# A nanobody against a Planctomycetia ferredoxin-type protein

The starting design was a nanobody set against a 2Fe-2S ferredoxin-type domain-containing protein from Planctomycetia.

Target: MKRVELQPVGTLMEVSTGTRLLDGLLSMKFELDTACGGKGLCATCHVRVHQGGDELTPRTPREERTLRLLDGADGSSRLACQCHVLGEGIVVELPEGVFVQSADALVQLIGHKADYDYLHPITGKTLIGKGKIITRTLMNLFVTLSEELRKLRDEG

Starting nanobody: EVQLVESGGGLVQPGGSLRLSCAASDYGEVINGSGWYRQAPGKGREFVAAINVNGHTNYADSVKGRFTISRDNSKNTVYLQMNSLRAEDTAVYYCAALRGGRRRQKYWGQGTQVTVSS

This is the structural model for those sequences.
């Protein structure tokens, strides 16, 4: 078994060598709802690797392309669906926020402060920042979301 | 929204014991991991202990054998039993919790003071 530390809390996730990082997270009851279905095309499984990056399989070409397009990705970034655990000493952190899968979920919140950063599931951009009033005008950010997600799921 | 409330801090002599509690106020949310950090004056926040959803624990080397983290899922409460306390354990202790999934959130409590002094 290999141990992966999940920050910032410092919990350990134990997985067999070669386990896909996404599958390890799912075994810990993280209910990750990947927009692309684990194909390496979206932001929803984006993690930051603070230590032990050499103990994960290298970035795939698909992963590299997607990471270059994600808002806020850097050299520590990985897509959990595209990497496998090979060794010890790996420390990872999931970015905070809520990935918006439909505009309908937000309509009931118009007029209220956002309790979370609301993120675009494909690009990872913060579309509505925590503490901001959710307005009807902000719904314009999501007009094409369903079509974007449908196209994404059809790729690959 | 989960709010974390710490309790159980106080003043204790070296060699003494304290039990810290961290209660989560929003019962309906799944917590994937819980832990304790501490911060002494003039120092950075330091990892102490963590417990995951499956009950597996992780401890900083400086507290192994003296501190025990545990969780009561029926009460949404995480405990830190601190035995054989030393002056260097003096700090503000912060509870932390992680929720993962569609809503990915990290929560921190307000902190509780632990002072170990003769």
């Amino acid at each position: 078994m290999k141990r992966v530390e999940l920050q910032p809390v410092g919990t350990l996730m134990e997985v067999s060598t070669g386990t896909r990082l996404l599958d390890g997270l799912l075994s810990m009851k993280f209910e990750l709802d990947t927009a692309c279905g684990g194909k390496g095309l979206c932001a929803t499984c984006h993690v930051r690797v603070h230590q032990g990056g050499d103990e994960l399989t290298p970035r795939t070409p698909r992963e590299e392309r997607t990471l270059r397009l994600l808002d806020g990705a850097d050299g520590s970034s990985r897509l959990a669906c595209q990497c496998h655990v090979l060794g010890e000493g790996i420390v990872v952190e999931l970015p905070e926020g809520v990935f918006v899968q439909s505009a309908d979920a937000l309509v009931q919140l118009i007029g209220h402060k956002a309790d979370y950063d609301y993120l675009h599931p494909i690009t990872g951009k913060t579309l509505i920042g925590k503490g901001k009033i959710i307005t009807r005008t902000l719904m314009n950010l999501f007009v094409t979301l369903s079509e974007e997600l449908r196209k994404l799921r059809d790729e690959g | 929204e989960v709010q974390l409330v710490e309790s159980g801090g106080g003043l204790v002599q070296p060699g003494g014991s304290l039990r810290l509690s961290c209660a989560a106020s929003d019962y309906g949310e799944v917590i994937n991991g819980s832990g304790w950090y501490r911060q002494a004056p003039g120092k950075g926040r330091e990892f102490v202990a963590a417990i995951n959803v499956n009950g597996h624990t992780n401890y900083a080397d400086s507290v192994k054998g003296r501190f025990t983290i545990s969780r009561d899922n029926s009460k949404n409460t995480v405990y830190l039993q601190m035995n054989s306390l030393r002056a260097e354990d003096t700090a503000v202790y912060y509870c932390a919790a992680l929720r993962g999934g569609r809503r990915r959130q990290k929560y921190w409590g307000q902190g509780t003071q632990v002072t170990v002094s003769s």

Its framework and CDR2 lay along target Pro8 to Leu12, CDR1 and CDR2 met target Met28 to Phe30, and CDR3 reached target Glu31, Glu93 to Phe99, and Tyr116. Numbering is sequential along each chain, and all mutations were in the binder. Every structure and effect on binding described here was computed rather than measured in a laboratory.

## Arginine 104 to serine

Binder Arg104 lay against target Glu96 and Phe99 and hydrogen-bonded to the backbones of Thr44 and Gly97. The mutant's affinity was estimated to be lower than that of the starting baseline. Serine exchanged these contacts for packing on target Leu94, apparently too little compensation in this loop.

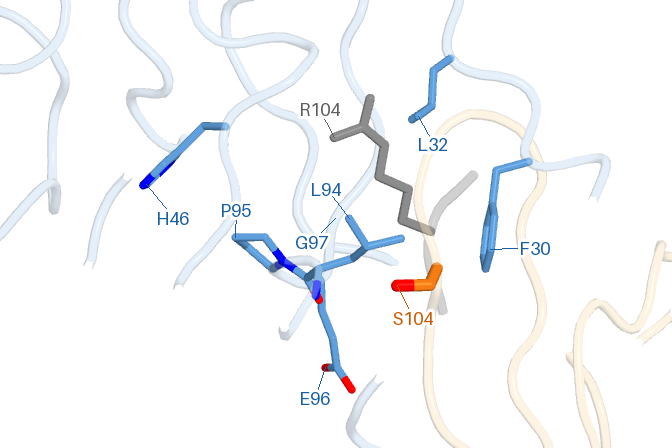
Arginine 104 to serine near target Leu94, Glu96 and Gly97, with the old side chain gray, the new one orange and target residues blue. Throughout, dashed lines are the polar contacts of just the one model drawn; the text goes by what most predictions agree on, which may be fewer bonds.

## Lysine 106 to threonine

Binder Lys106 touched target Pro8, Leu94 and Glu96 and formed a salt bridge with Glu93. Predicted affinity rose, and this mutant became the baseline. Threonine gave up the salt bridge but stayed on Pro8 and hydrogen-bonded to Glu96. A short polar group probably suited this spot better than a flexible charged one.

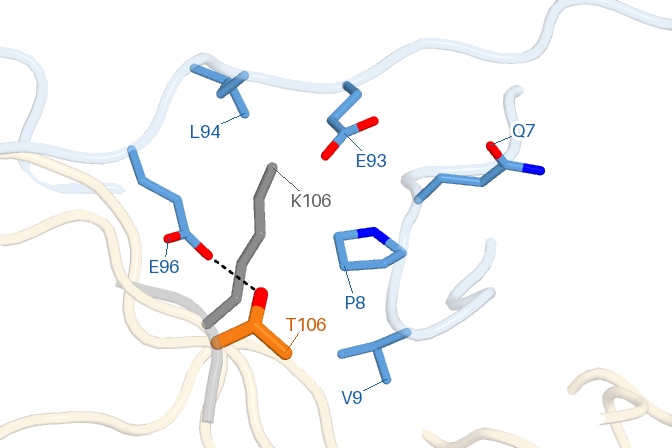
Lysine 106 to threonine near target Pro8, Glu93 and Glu96.

## Glycine 35 to leucine, leucine 98 to methionine, glycine 100 to tyrosine

Binder Gly35 grazed target Val9, Leu98 rested on Val9 and Phe30, and Gly100 brushed Phe30 and Glu31. Built from the baseline, this mutant was predicted to be a far weaker binder. It had no reliable placement, so crowding by the added bulk was only a guess.

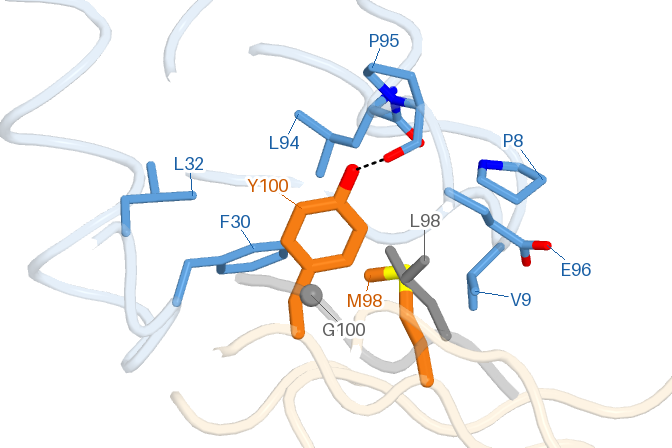
Glycine 100 to tyrosine and leucine 98 to methionine near target Val9 and Phe30.

## Asparagine 32 to isoleucine, alanine 96 to valine, glutamine 105 to asparagine

Binder Asn32 hydrogen-bonded to the backbone of target Met28 and Lys29, Ala96 skimmed Val9, and Gln105 lay on Tyr116. Affinity was estimated to fall below the baseline's. Valine packed on Val9 and asparagine kept Tyr116, but isoleucine could only lean on Lys29 and Phe30. Losing the hydrogen bonds may have been the cost.

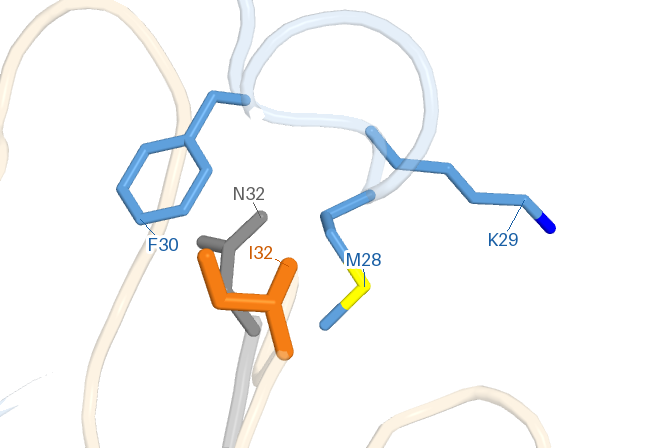
Asparagine 32 to isoleucine beside target Met28, Lys29 and Phe30.

## Histidine 56 to leucine, glycine 100 to leucine, glutamine 105 to arginine

Binder His56 touched target Glu14, Gly100 hardly reached Phe30, and Gln105 rested on Tyr116. Modelled binding strengthened, and all three mutations were carried forward. Binder Leu56 settled on target Leu12 and Leu100 on Phe30, while Arg105 added a hydrogen bond to the Asp115 backbone despite nearby Lys130. Covering hydrophobic surface plausibly helped, though no mutation could be credited alone.

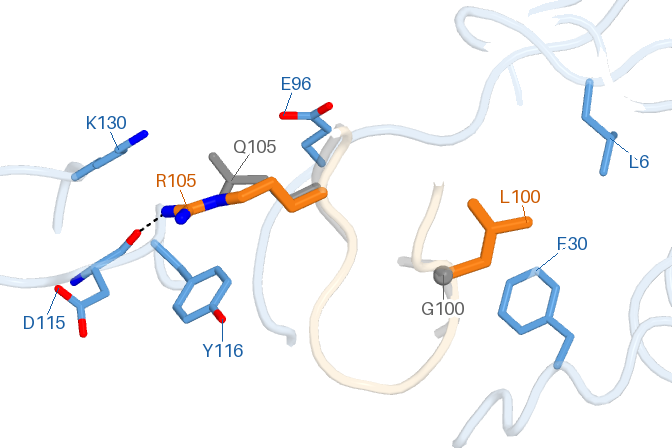
Glutamine 105 to arginine and glycine 100 to leucine near target Phe30, Asp115 and Tyr116.

## Glycine 101 to arginine, arginine 102 to tyrosine, arginine 104 to serine

Binder Gly101 and Arg102 sat loosely by target Glu31, while Arg104 reached Thr44 and the Leu94 to Phe99 loop. The result was predicted to be a weaker binder than the baseline. Binder Arg101 formed a salt bridge with target Glu31 and Tyr102 bonded to its backbone, but Ser104 retained only Leu94. The lost grip, including the Gly97 hydrogen bond, may have outweighed those gains.

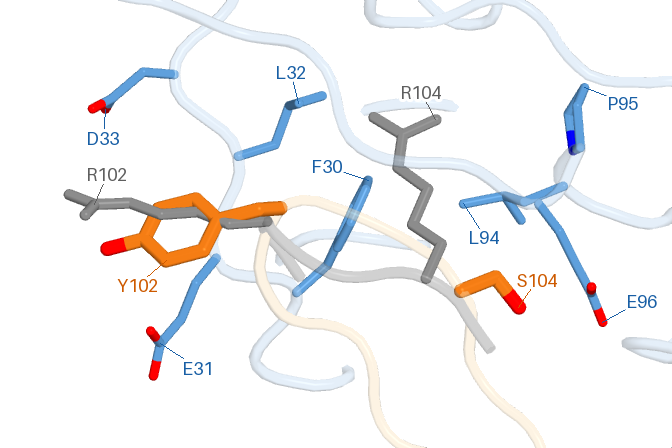
Arginine 104 to serine and arginine 102 to tyrosine near target Glu31, Asp33 and Leu94.

## Glycine 28 to threonine, glycine 101 to arginine, arginine 103 to glycine

Binder Gly28 had no lasting contact, Gly101 grazed target Phe30 and Glu31, and Arg103 lay across Val98 and Tyr116. Estimated affinity was lower than the baseline's. Threonine found no partner, and arginine again paired with Glu31. Glycine surrendered the packing at 103, and binder Arg104 left target Phe99, suggesting a less well seated loop.

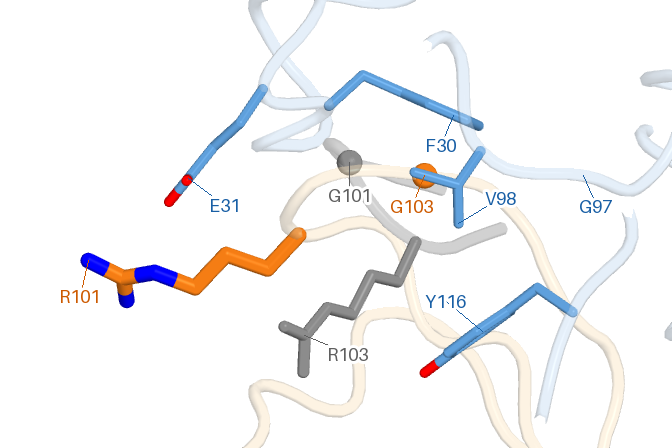
Arginine 103 to glycine and glycine 101 to arginine near target Glu31, Val98 and Tyr116.

## Asparagine 52 to tyrosine, leucine 98 to tyrosine, arginine 104 to proline

Binder Asn52 hydrogen-bonded to the target Leu12 backbone, Leu98 touched Val9, and Arg104 paired backbone to backbone with Gly97. Predicted affinity dropped far below the baseline's, and no credible pose emerged. Proline lacks a backbone NH and the tyrosines may have been too large, but the causes could not be separated.

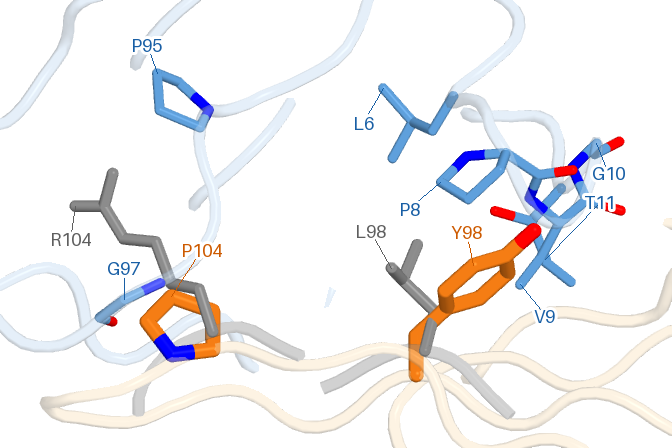
Arginine 104 to proline and leucine 98 to tyrosine, overlaid on the earlier pose near target Val9 and Gly97.

## Glycine 101 to arginine, arginine 103 to glycine, arginine 104 to serine

Binder Gly101 lay lightly by target Glu31, Arg103 covered Val98 and Tyr116, and Arg104 held the loop around Gly97. This mutant was predicted to be the stronger binder and replaced the baseline.

Binder Arg101 made its salt bridge with target Glu31, and this time Ser104 kept the Gly97 backbone bond as well as touching Leu94. Binder Leu100 and Arg102 gained backbone bonds to target Glu31 and Phe99, respectively. Each mutation had appeared in a losing mutant, so the benefit seemed to depend on context. Perhaps a flexible glycine beside a small serine let the main chain fit more closely.

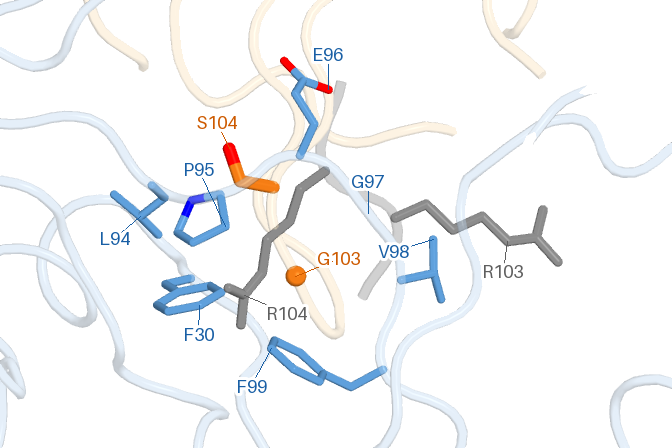
Arginine 104 to serine and arginine 103 to glycine near target Leu94, Gly97 and Phe99.

## Glycine 33 to tryptophan, asparagine 52 to threonine, arginine 101 to lysine

Binder Gly33 skimmed target Val9 and Thr11, Asn52 contacted Leu12 and Met28, and Arg101 paired with Glu31. Affinity was estimated to be much lower than the baseline's, with no dependable pose. Tryptophan may not have fitted, or threonine may have missed asparagine's hydrogen bond.

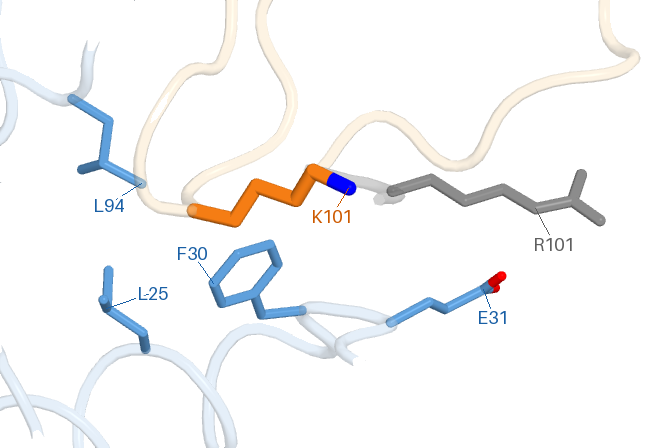
Arginine 101 to lysine, overlaid on the earlier pose near target Phe30 and Glu31.

## Valine 30 to isoleucine, valine 53 to isoleucine, arginine 101 to lysine

Binder Val30 had no steady partner, Val53 rested on target Met28 and Lys29, and Arg101 paired with Glu31. Modelled affinity was about the same, and the baseline stood. Binder Ile30 brushed Glu31, Ile53 kept valine's contacts, and Lys101 touched Glu31 without a salt bridge, suggesting that the ion pair was dispensable here.

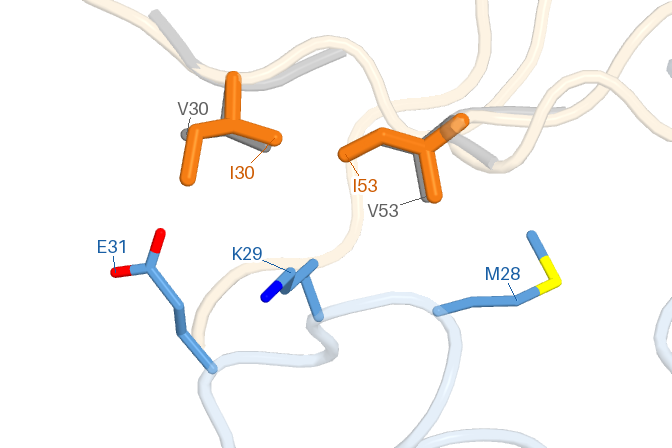
Valine 53 and valine 30 to isoleucine near target Met28, Lys29 and Glu31.

## Leucine 56 to asparagine, leucine 100 to proline, serine 104 to asparagine

Binder Leu56 covered target Leu12 and Glu14, Leu100 engaged Phe30 and the Glu31 backbone, and Ser104 met Leu94 and Gly97. The mutant was predicted to bind far more weakly than the baseline and could not be placed with confidence. Proline may have disrupted backbone pairing, and asparagine at 56 offered less hydrophobic cover.

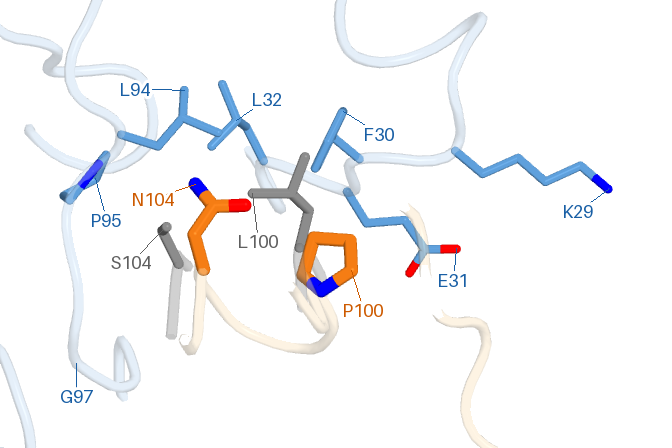
Leucine 100 to proline and serine 104 to asparagine near target Phe30, Glu31 and Gly97.

## Arginine 102 to tyrosine, arginine 105 to tyrosine, tyrosine 107 to arginine

Binder Arg102 bonded through its backbone to target Glu31 and Phe99, while Arg105 and Tyr107 lay on Tyr116. Estimated affinity was close to that of the baseline, which was retained. Binder Tyr102 preserved the backbone bonds, and both other replacements still packed on target Tyr116, which apparently accepted either a ring or a long side chain.

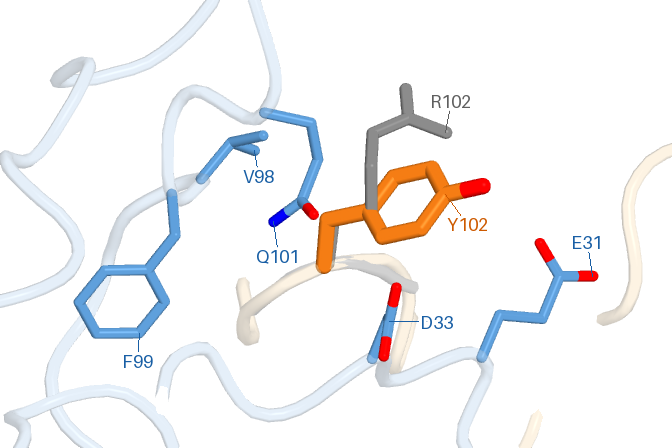
Arginine 102 to tyrosine near target Glu31, Phe99 and Gln101.

## Valine 53 to isoleucine

Binder Val53 sat against target Met28 and Lys29. Predicted affinity was essentially unchanged, so valine stayed. Isoleucine touched the same residues, its extra carbon evidently adding little.

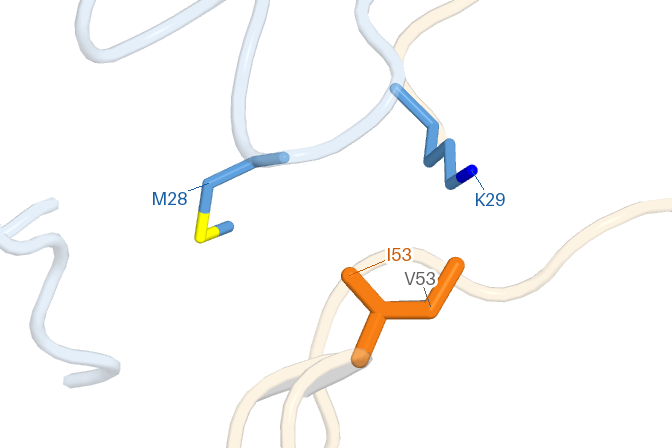
Valine 53 to isoleucine beside target Met28 and Lys29.

## Leucine 56 to arginine, leucine 98 to asparagine, leucine 100 to isoleucine

Binder Leu56 lay on target Leu12 and Glu14, Leu98 grazed Leu6, Val9 and Thr11, and Leu100 held Phe30 and Glu31. This mutant was computed to be a much weaker binder than the baseline, without a trustworthy pose. Putting polar groups against hydrophobic surface was one possible cause.

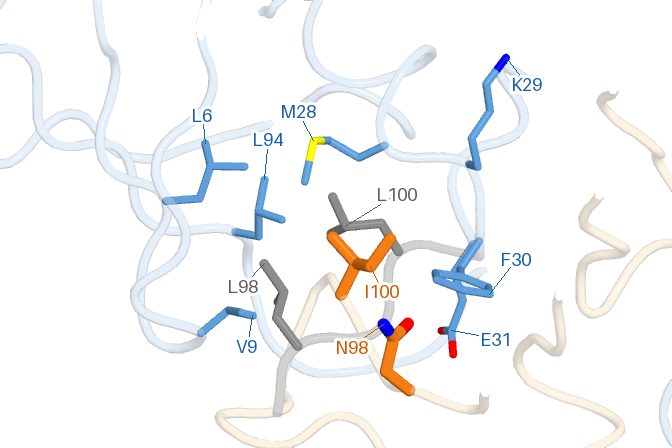
Leucine 100 to isoleucine and leucine 98 to asparagine near target Leu6, Val9 and Phe30.

## Glycine 35 to proline

Binder Gly35 only just reached target Val9. Affinity was estimated to be far below the baseline's. Proline packed on Val9, but binder Tyr37, Ala50 and Ala96 lost their packing on target Pro8, Gly10 and Val9, respectively. The ring probably distorted or crowded this close-fitting surface.

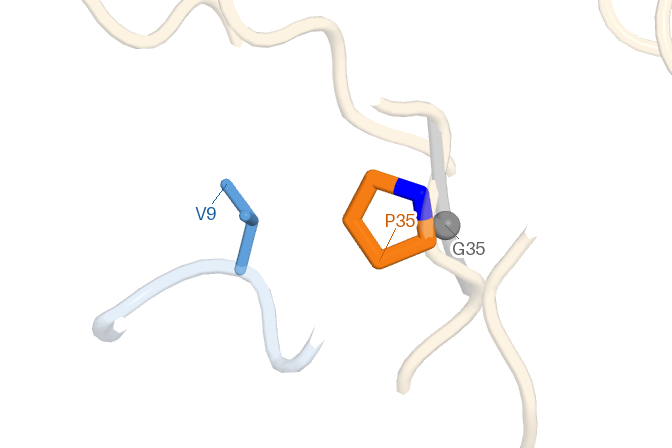
Glycine 35 to proline beside target Val9.

## The final design

The best design carried Leu56, Leu100, Arg101, Gly103, Ser104, Arg105 and Thr106. It had a confidently modelled interface and was predicted to bind far better than the start.

Final nanobody: EVQLVESGGGLVQPGGSLRLSCAASDYGEVINGSGWYRQAPGKGREFVAAINVNGLTNYADSVKGRFTISRDNSKNTVYLQMNSLRAEDTAVYYCAALRLRRGSRTYWGQGTQVTVSS

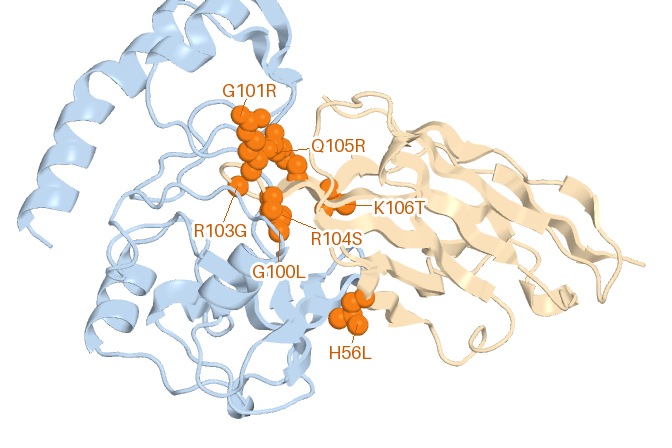
The final complex, with the target pale blue, the binder pale orange and changed side chains as orange spheres.

## What this target wants from a binder

The predictions favored hydrogen bonds to the target's backbone. Binder Tyr37, Asn58, Asn52 and Asn32 supplied them at target Pro8, Gly10, Leu12 and Met28 to Lys29, and the CDR3 main chain at Glu31, Gly97 and Phe99.

Among binder side chains, they favored leucines at 56 and 100 over target Leu12 and Phe30, threonine at 106 beside Glu96, and arginine or tyrosine at 105 and 107 against Tyr116. Valine or isoleucine served at 53. Serine at 104 paid off only alongside Gly103 and Arg101.

They argued against proline at binder position 35 and, less directly because other mutations came along, against bulk at 33 and 35, proline at 100 or 104, and replacing Asn32, Asn52 or Leu98.